The target is a YgiT-type zinc finger domain-containing protein from Nitrobacteraceae.

Target sequence: MEVKTVVEVEIEAGEDAAARCENCGSTRIHAARVRTAFWDDDRLVVIEDIPALVCETCHERYFDDATVTVLDLMRGDGFPAERARREINVPVFSFDDRLVPRGS

Starting minibinder: QFFFVDLAEFFDSDDEILEFLERYLVYFEREYRGSTDPDVLRTRHHIRNMIAYYRIKRQMRNQ

Predicted starting complex, target first:
Amino acid sequence: MEVKTVVEVEIEAGEDAAARCENCGSTRIHAARVRTAFWDDDRLVVIEDIPALVCETCHERYFDDATVTVLDLMRGDGFPAERARREINVPVFSFDDRLVPRGS
Amino acid sequence: QFFFVDLAEFFDSDDEILEFLERYLVYFEREYRGSTDPDVLRTRHHIRNMIAYYRIKRQMRNQ
Repeated sequence: MEVKTVVEVEIEAGEDAAARCENCGSTRIHAARVRTAFWDDDRLVVIEDIPALVCETCHERYFDDATVTVLDLMRGDGFPAERARREINVPVFSFDDRLVPRGS
Repeated sequence: QFFFVDLAEFFDSDDEILEFLERYLVYFEREYRGSTDPDVLRTRHHIRNMIAYYRIKRQMRNQ
């Protein structure tokens, strides 16, 4: 039997450990509204205002089931352009735009 | 591989949702052991991510 299996130290209640990121162990987690961008076929889609818990150290994002469900429903709906709140101009560059002459 | 759209309709608290998700992950990992199907891998990631969300939320509530 372990003599130290029970901690009888008189520690005052309320000194619980802070919430920890399950990816990196950091305590720097906060609620935020995040955005993501991804390709839908050959169209770039941005989703804003996604509720999440965010780790400031490793940038992992955690979502509840309702949030994941809404994101899945939006994907299934196909991001129709008539439902977009706005469009943004996105500059597009090609890796080939950096061609440097001289013996390439 | 979908689970219910709104778990809050079936459970009374976040702690019950967390318990369900933890049990479901055990079942899911057993059922799809070794799978390389992208849909399976994505679903497993979502289940693990939701579990982490509720664990962190519980920890924040207790601060």

All structures and changes in binding described here are computed, not measured.

## Step 1: M50A+A52D

The predicted grip of the M50A+A52D variant loosens sharply, and no reliable complex emerges. In the starting binder's second helix, M50 rests on target D64, D65 and V68, and A52 on target E22 and Y62. Alanine offers less surface and aspartate would face an acid, so either edit could be responsible.

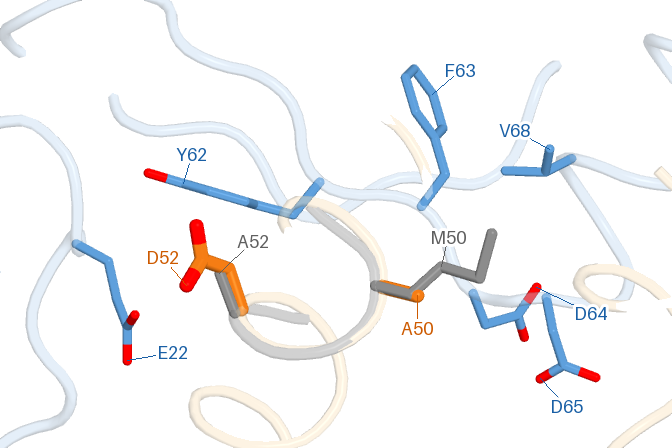
M50A+A52D is laid onto the earlier pose near target E22, Y62, D64, D65 and V68, with old side chains gray, new ones orange and target residues blue. Dashes in these pictures mark polar contacts in a single prediction; the description keeps to bonds found in a majority of the models.

## Step 2: A52G+M60R

With A52G+M60R, much predicted affinity is lost, and the binder's placement becomes uncertain. Glycine removes the methyl at 52, while arginine puts a charge where M60 meets the target's hydrophobic I29 and L53. Their effects cannot be separated here.

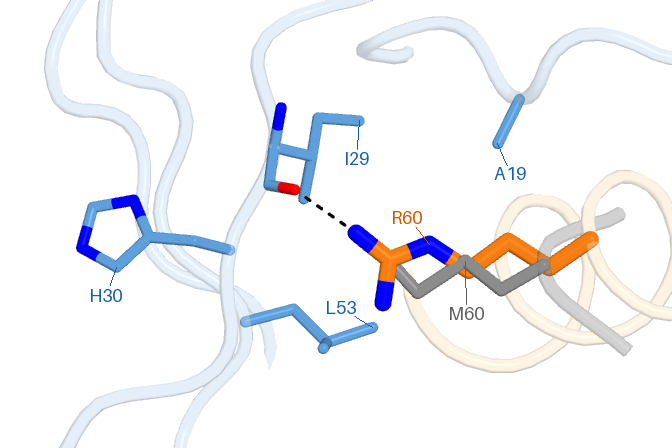
M60R is shown with target A19, I29, H30 and L53.

## Step 3: H46D+K57M

H46D+K57M has a roughly neutral influence on predicted binding, so the starting design remains the running best. Binder D46 keeps histidine's contact with target V68 but sits near the like-charged target D72. Binder M57 settles against target L53, which lysine only grazes, and binder M60 gains target A19. Better packing may offset the repulsion.

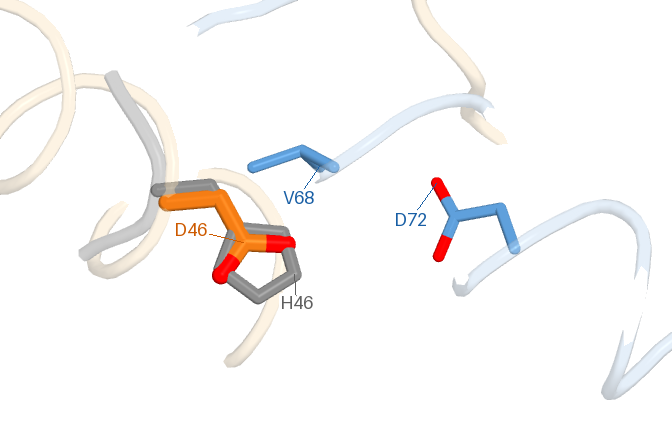
H46D is shown with target V68 and D72.

## Step 4: M50I+I56V

The modelled grip of M50I+I56V is far looser, with no dependable pose. Valine shortens the binder side chain that lies across target I29, L53 and Y62, and isoleucine replaces the flexible M50 with a branched shape. Either could spoil the helix's fit.

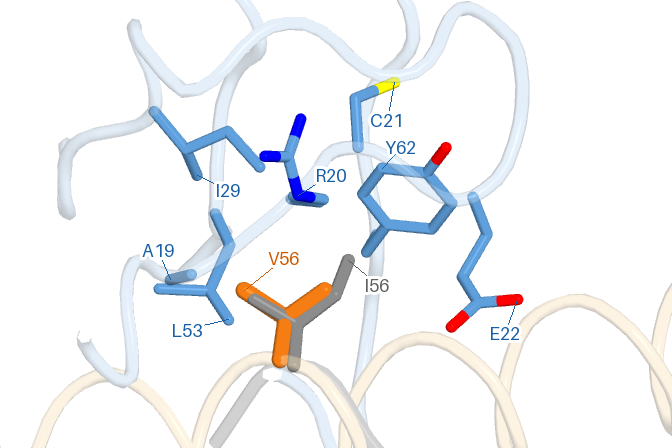
I56V is shown with target residues including I29, L53 and Y62.

## Step 5: D6F

As a result of D6F, predicted affinity is gained, and this variant becomes the running best. In the binder's N-terminal loop, D6 sits close to another acid, target D65. Phenylalanine removes that pairing and lies against A66, T69 and V70 on the target's helix. Reduced repulsion and new nonpolar contact probably both help, even though binder R55 loses its packing against target E22.

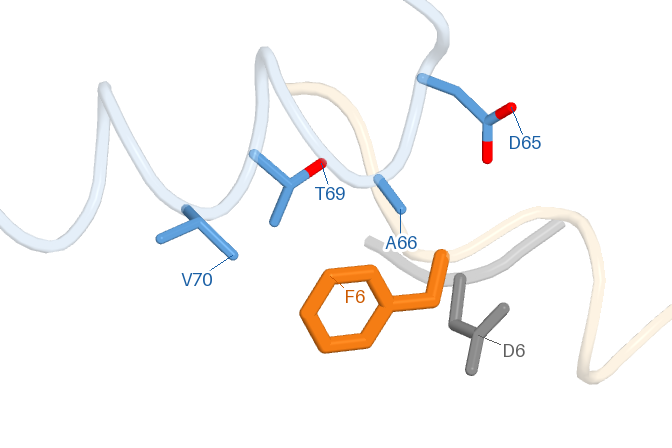
D6F is shown with target D65, A66, T69 and V70.

## Step 6: A52G

A52G alone disfavors binding in the prediction and is dropped. Glycine hardly reaches target E22 and Y62, where alanine fits closely. Binder R55 and K57 pick up packing on target E22 and L53 respectively, while binder M60 loses target L53. The methyl probably fills a small space and steadies the helix.

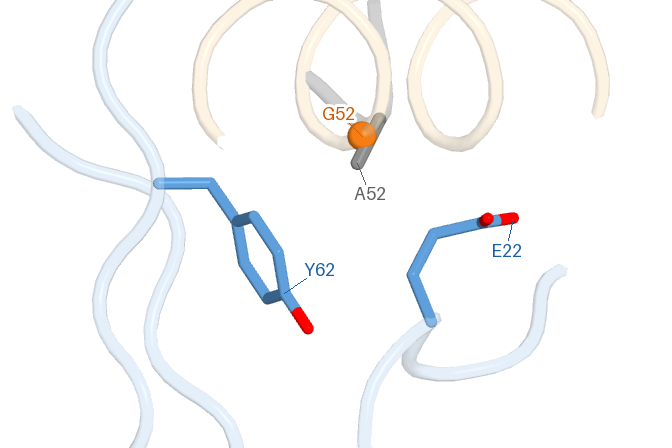
A52G is shown with target E22 and Y62.

## Step 7: A52F

The predicted grip of the A52F variant loosens greatly. The ring still contacts target E22 and Y62, but binder R55 loses its salt bridge to E22. A bulky neighbor may crowd that charge pair apart, suggesting that position 52 has little spare room.

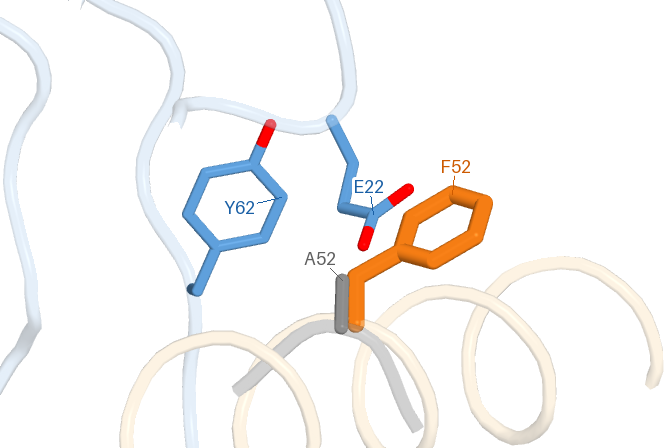
A52F is shown with target E22 and Y62.

## Step 8: K57G

With K57G, predicted affinity is neither gained nor lost, and the D6F design stays the running best. Lysine and glycine both merely brush target L53, while binder R55 regains packing on target E22. Position 57 seems to supply little direct contact.

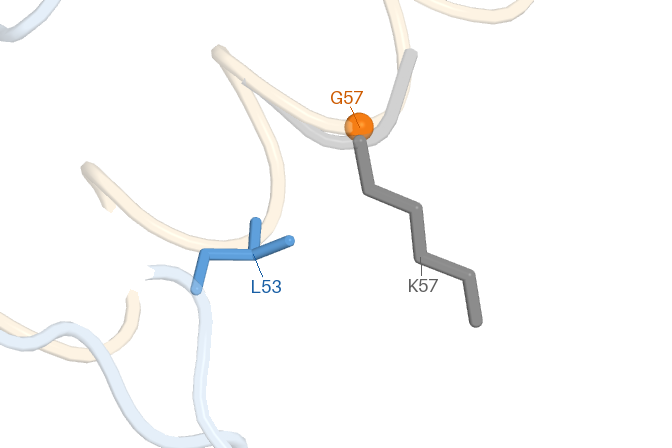
K57G is shown with target L53.

## Step 9: H45Y

H45Y has little influence on modelled binding and is not kept. Histidine at this position in the binder's second helix scarcely meets target E60, whereas tyrosine hydrogen-bonds to it. A bond at the interface's edge may gain little over bonding with water.

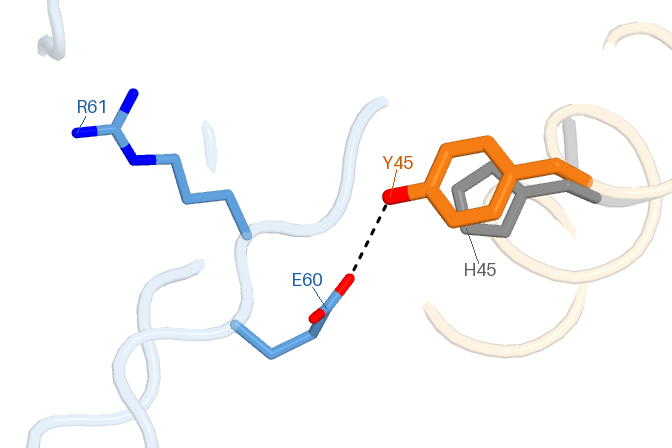
H45Y is shown with target E60 and R61.

## Step 10: H45N+K57E

The computed grip of H45N+K57E loosens drastically, leaving no trustworthy pose. Binder H45 and K57 make only glancing contact with target E60 and L53, so the contacts do not explain this. Reversing a charge near an acidic target surface might contribute, but neither edit is isolated.

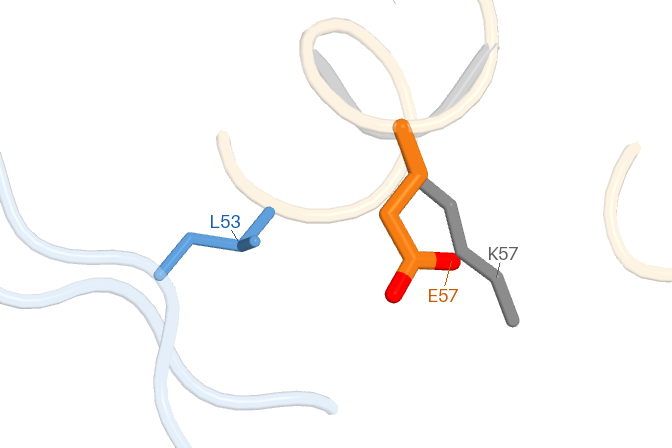
K57E is laid onto the earlier pose beside target L53.

## Step 11: V5F+H46N

V5F+H46N brings a gain in predicted affinity and joins D6F in the running best. Binder N46 sits against target V68, which H46 only skims in the D6F design, and binder R55 packs against target E22 again. Binder F5 lightly touches target D65 and T69, without the backbone hydrogen bond that V5 makes to T69. The contacts hint at N46 as the useful edit, but credit belongs to the pair.

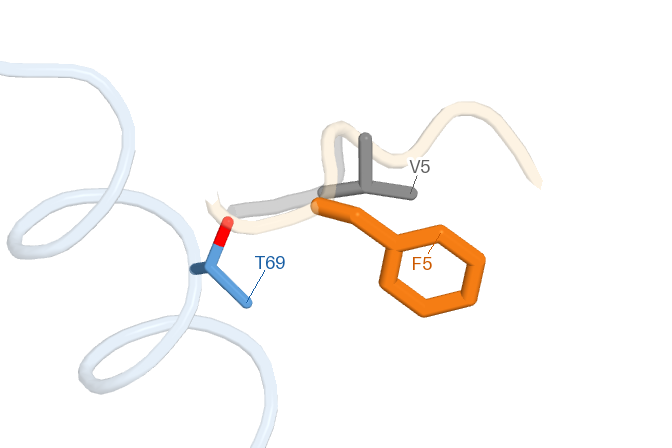
V5F is shown with target T69.

## Step 12: A52R+I56L

A52R+I56L disfavors predicted binding and is discarded. Binder R52 keeps its contacts with target E22 and Y62 and adds a salt bridge to E22, but binder R55 stops packing there. Binder L56 retains target I29 and Y62, trading E22 and L53 for R20. Neither the extra charge pair nor new contacts from binder F3 to target D72 and L73 appear to compensate.

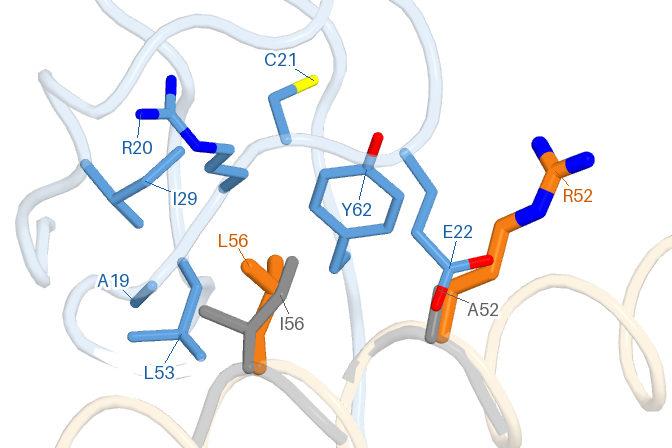
A52R+I56L is shown with target residues including R20, E22, I29, L53 and Y62.

## Step 13: L7K+Q59W

The L7K+Q59W variant is predicted to grip far more loosely, and its position on the target is unresolved. Binder L7 lies against target D65 and hydrogen-bonds to it through the backbone. Binder Q59 contacts target A19 and bonds to the backbone of R20. Lysine could disturb the loop, or tryptophan could be too bulky for the glutamine's site.

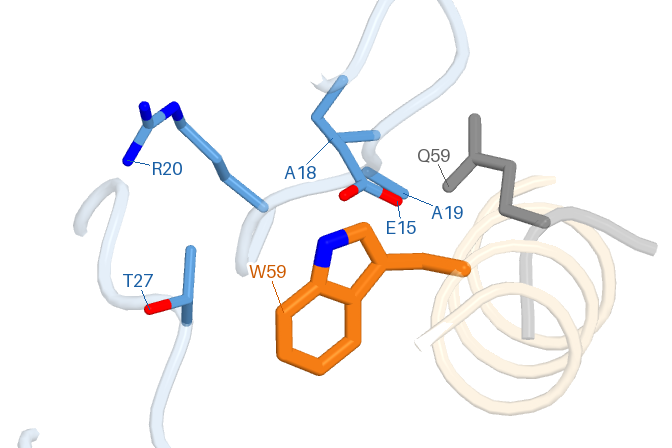
Q59W is shown with target E15, A18, A19, R20 and T27.

## Step 14: F2R+F6I

As a result of F2R+F6I, predicted affinity falls, and the running best stands. Binder position 2 stays marginal, moving from target D72 to L73. Binder I6 keeps only T69 of the ring's target partners, and binder F4 loses its backbone hydrogen bond to T69. Binder R42 gains contact with target R75, and binder Y54 bonds to the target's D65 backbone. Reduced coverage at position 6 is a plausible cause, though it is not isolated.

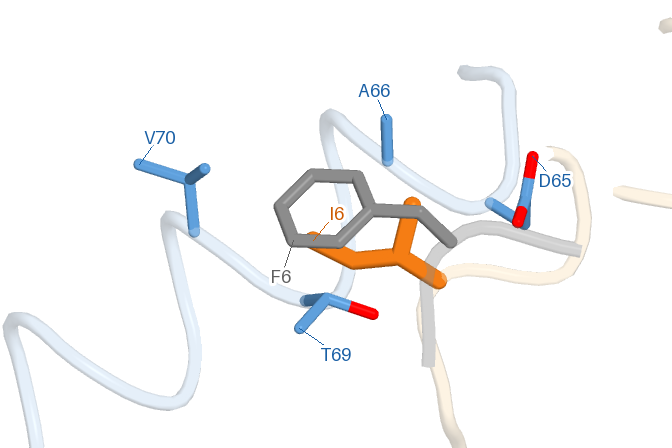
F6I is shown with target D65, A66, T69 and V70.

## Step 15: F5V+A52G

F5V+A52G disfavors modelled binding and is not carried forward. Valine, like phenylalanine, only brushes target D65 and T69, while glycine again gives up close contact with target E22 and Y62. A52G is unfavorable alone in step 6, so it may account for this result, leaving the value of binder F5 unsettled.

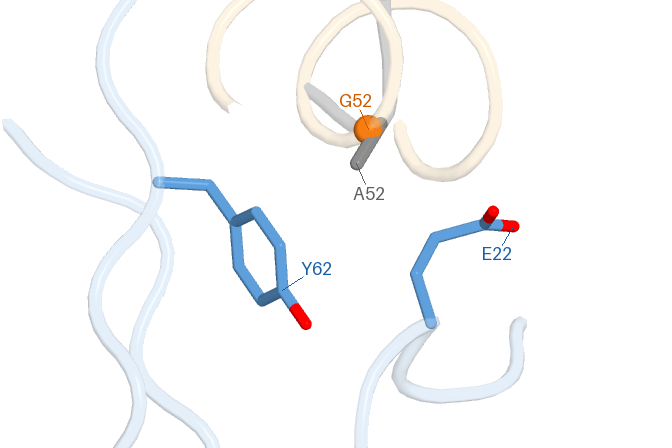
A52G is shown with target E22 and Y62.

## Step 16: M50I+R55E

The predicted grip of M50I+R55E loosens severely. Binder I50 keeps methionine's contacts with target D64, D65 and V68. Binder E55 has no lasting partner, giving up arginine's packing and salt bridge with target E22, and binder I56 loses E22 too. Charge reversal is a likely cause, but M50I also appears in the large loss of step 4 and may contribute.

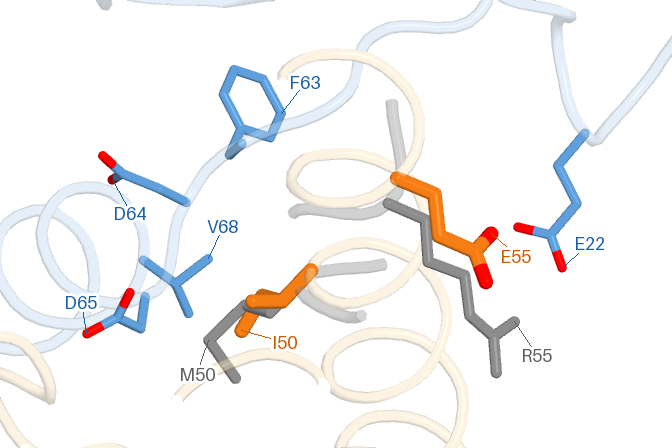
M50I+R55E is shown with target E22, F63, D64, D65 and V68.

## Step 17: I56L

With I56L alone, predicted affinity is lost, and the edit is dropped. Leucine keeps target I29, L53 and Y62 and adds A19 and R20, but leaves E22. Binder R55 also stops packing on E22, while binder Y54 gains a bond to the target's D65 backbone. Isoleucine's shape apparently suits this site better despite its narrower reach. This edit could also account for the loss in step 12.

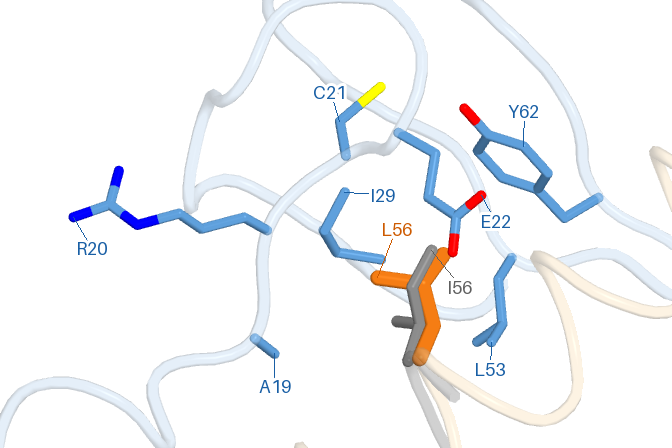
I56L is shown with target A19, R20, C21, E22, I29, L53 and Y62.

## The resulting design

The overall best is the step 11 design, V5F+D6F+H46N. It is predicted to bind far better than the starting design, and its interface is modelled with confidence.

Final sequence: QFFFFFLAEFFDSDDEILEFLERYLVYFEREYRGSTDPDVLRTRHNIRNMIAYYRIKRQMRNQ

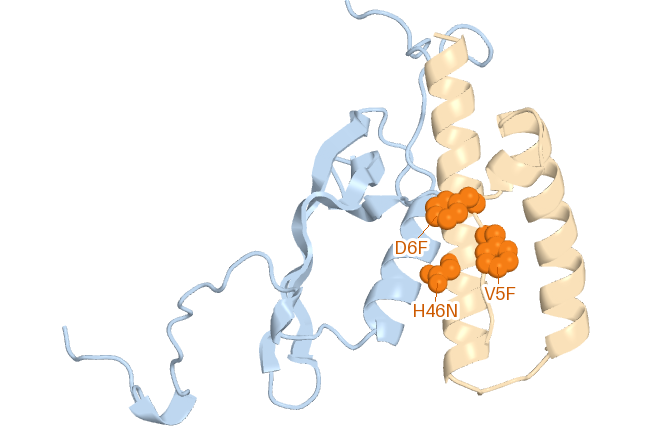
The final complex shows the target in pale blue, the binder in pale orange and the side chains that differ from the start as orange spheres.

## What this target wants

The predictions favor a binder helix lying across the target's E22, I29, L53 and Y62 through V68, with a loop against the target's helix. In that loop, they favor phenylalanine over aspartate at binder position 6, covering target A66, T69 and V70. Binder F4 and L7 add backbone hydrogen bonds to target T69 and D65.

Along the binder helix, the preferred pattern is a small alanine at 52, a positive arginine at 55 facing target E22, and isoleucine at 56. N46 against target V68 is favored together with F5. Binder M50 and M60 supply nonpolar packing and Q59 bonds to the target's R20 backbone, though these are changed only in pairs. Binder N49 bonds to the target's R61 and F63 backbone, Y53 lies across target L53, Y62, F63 and D64, and Y54 bonds to target D65. N49, Y53 and Y54 are never varied, so their importance is inferred from contacts alone.

The predictions argue against glycine or a large ring at binder position 52, leucine at 56, and probably acids facing target E22 or D65. Added contacts at binder positions 45 and 57 bring no evident gain, and the large loss with H45N+K57E warns against treating those sites as freely changeable.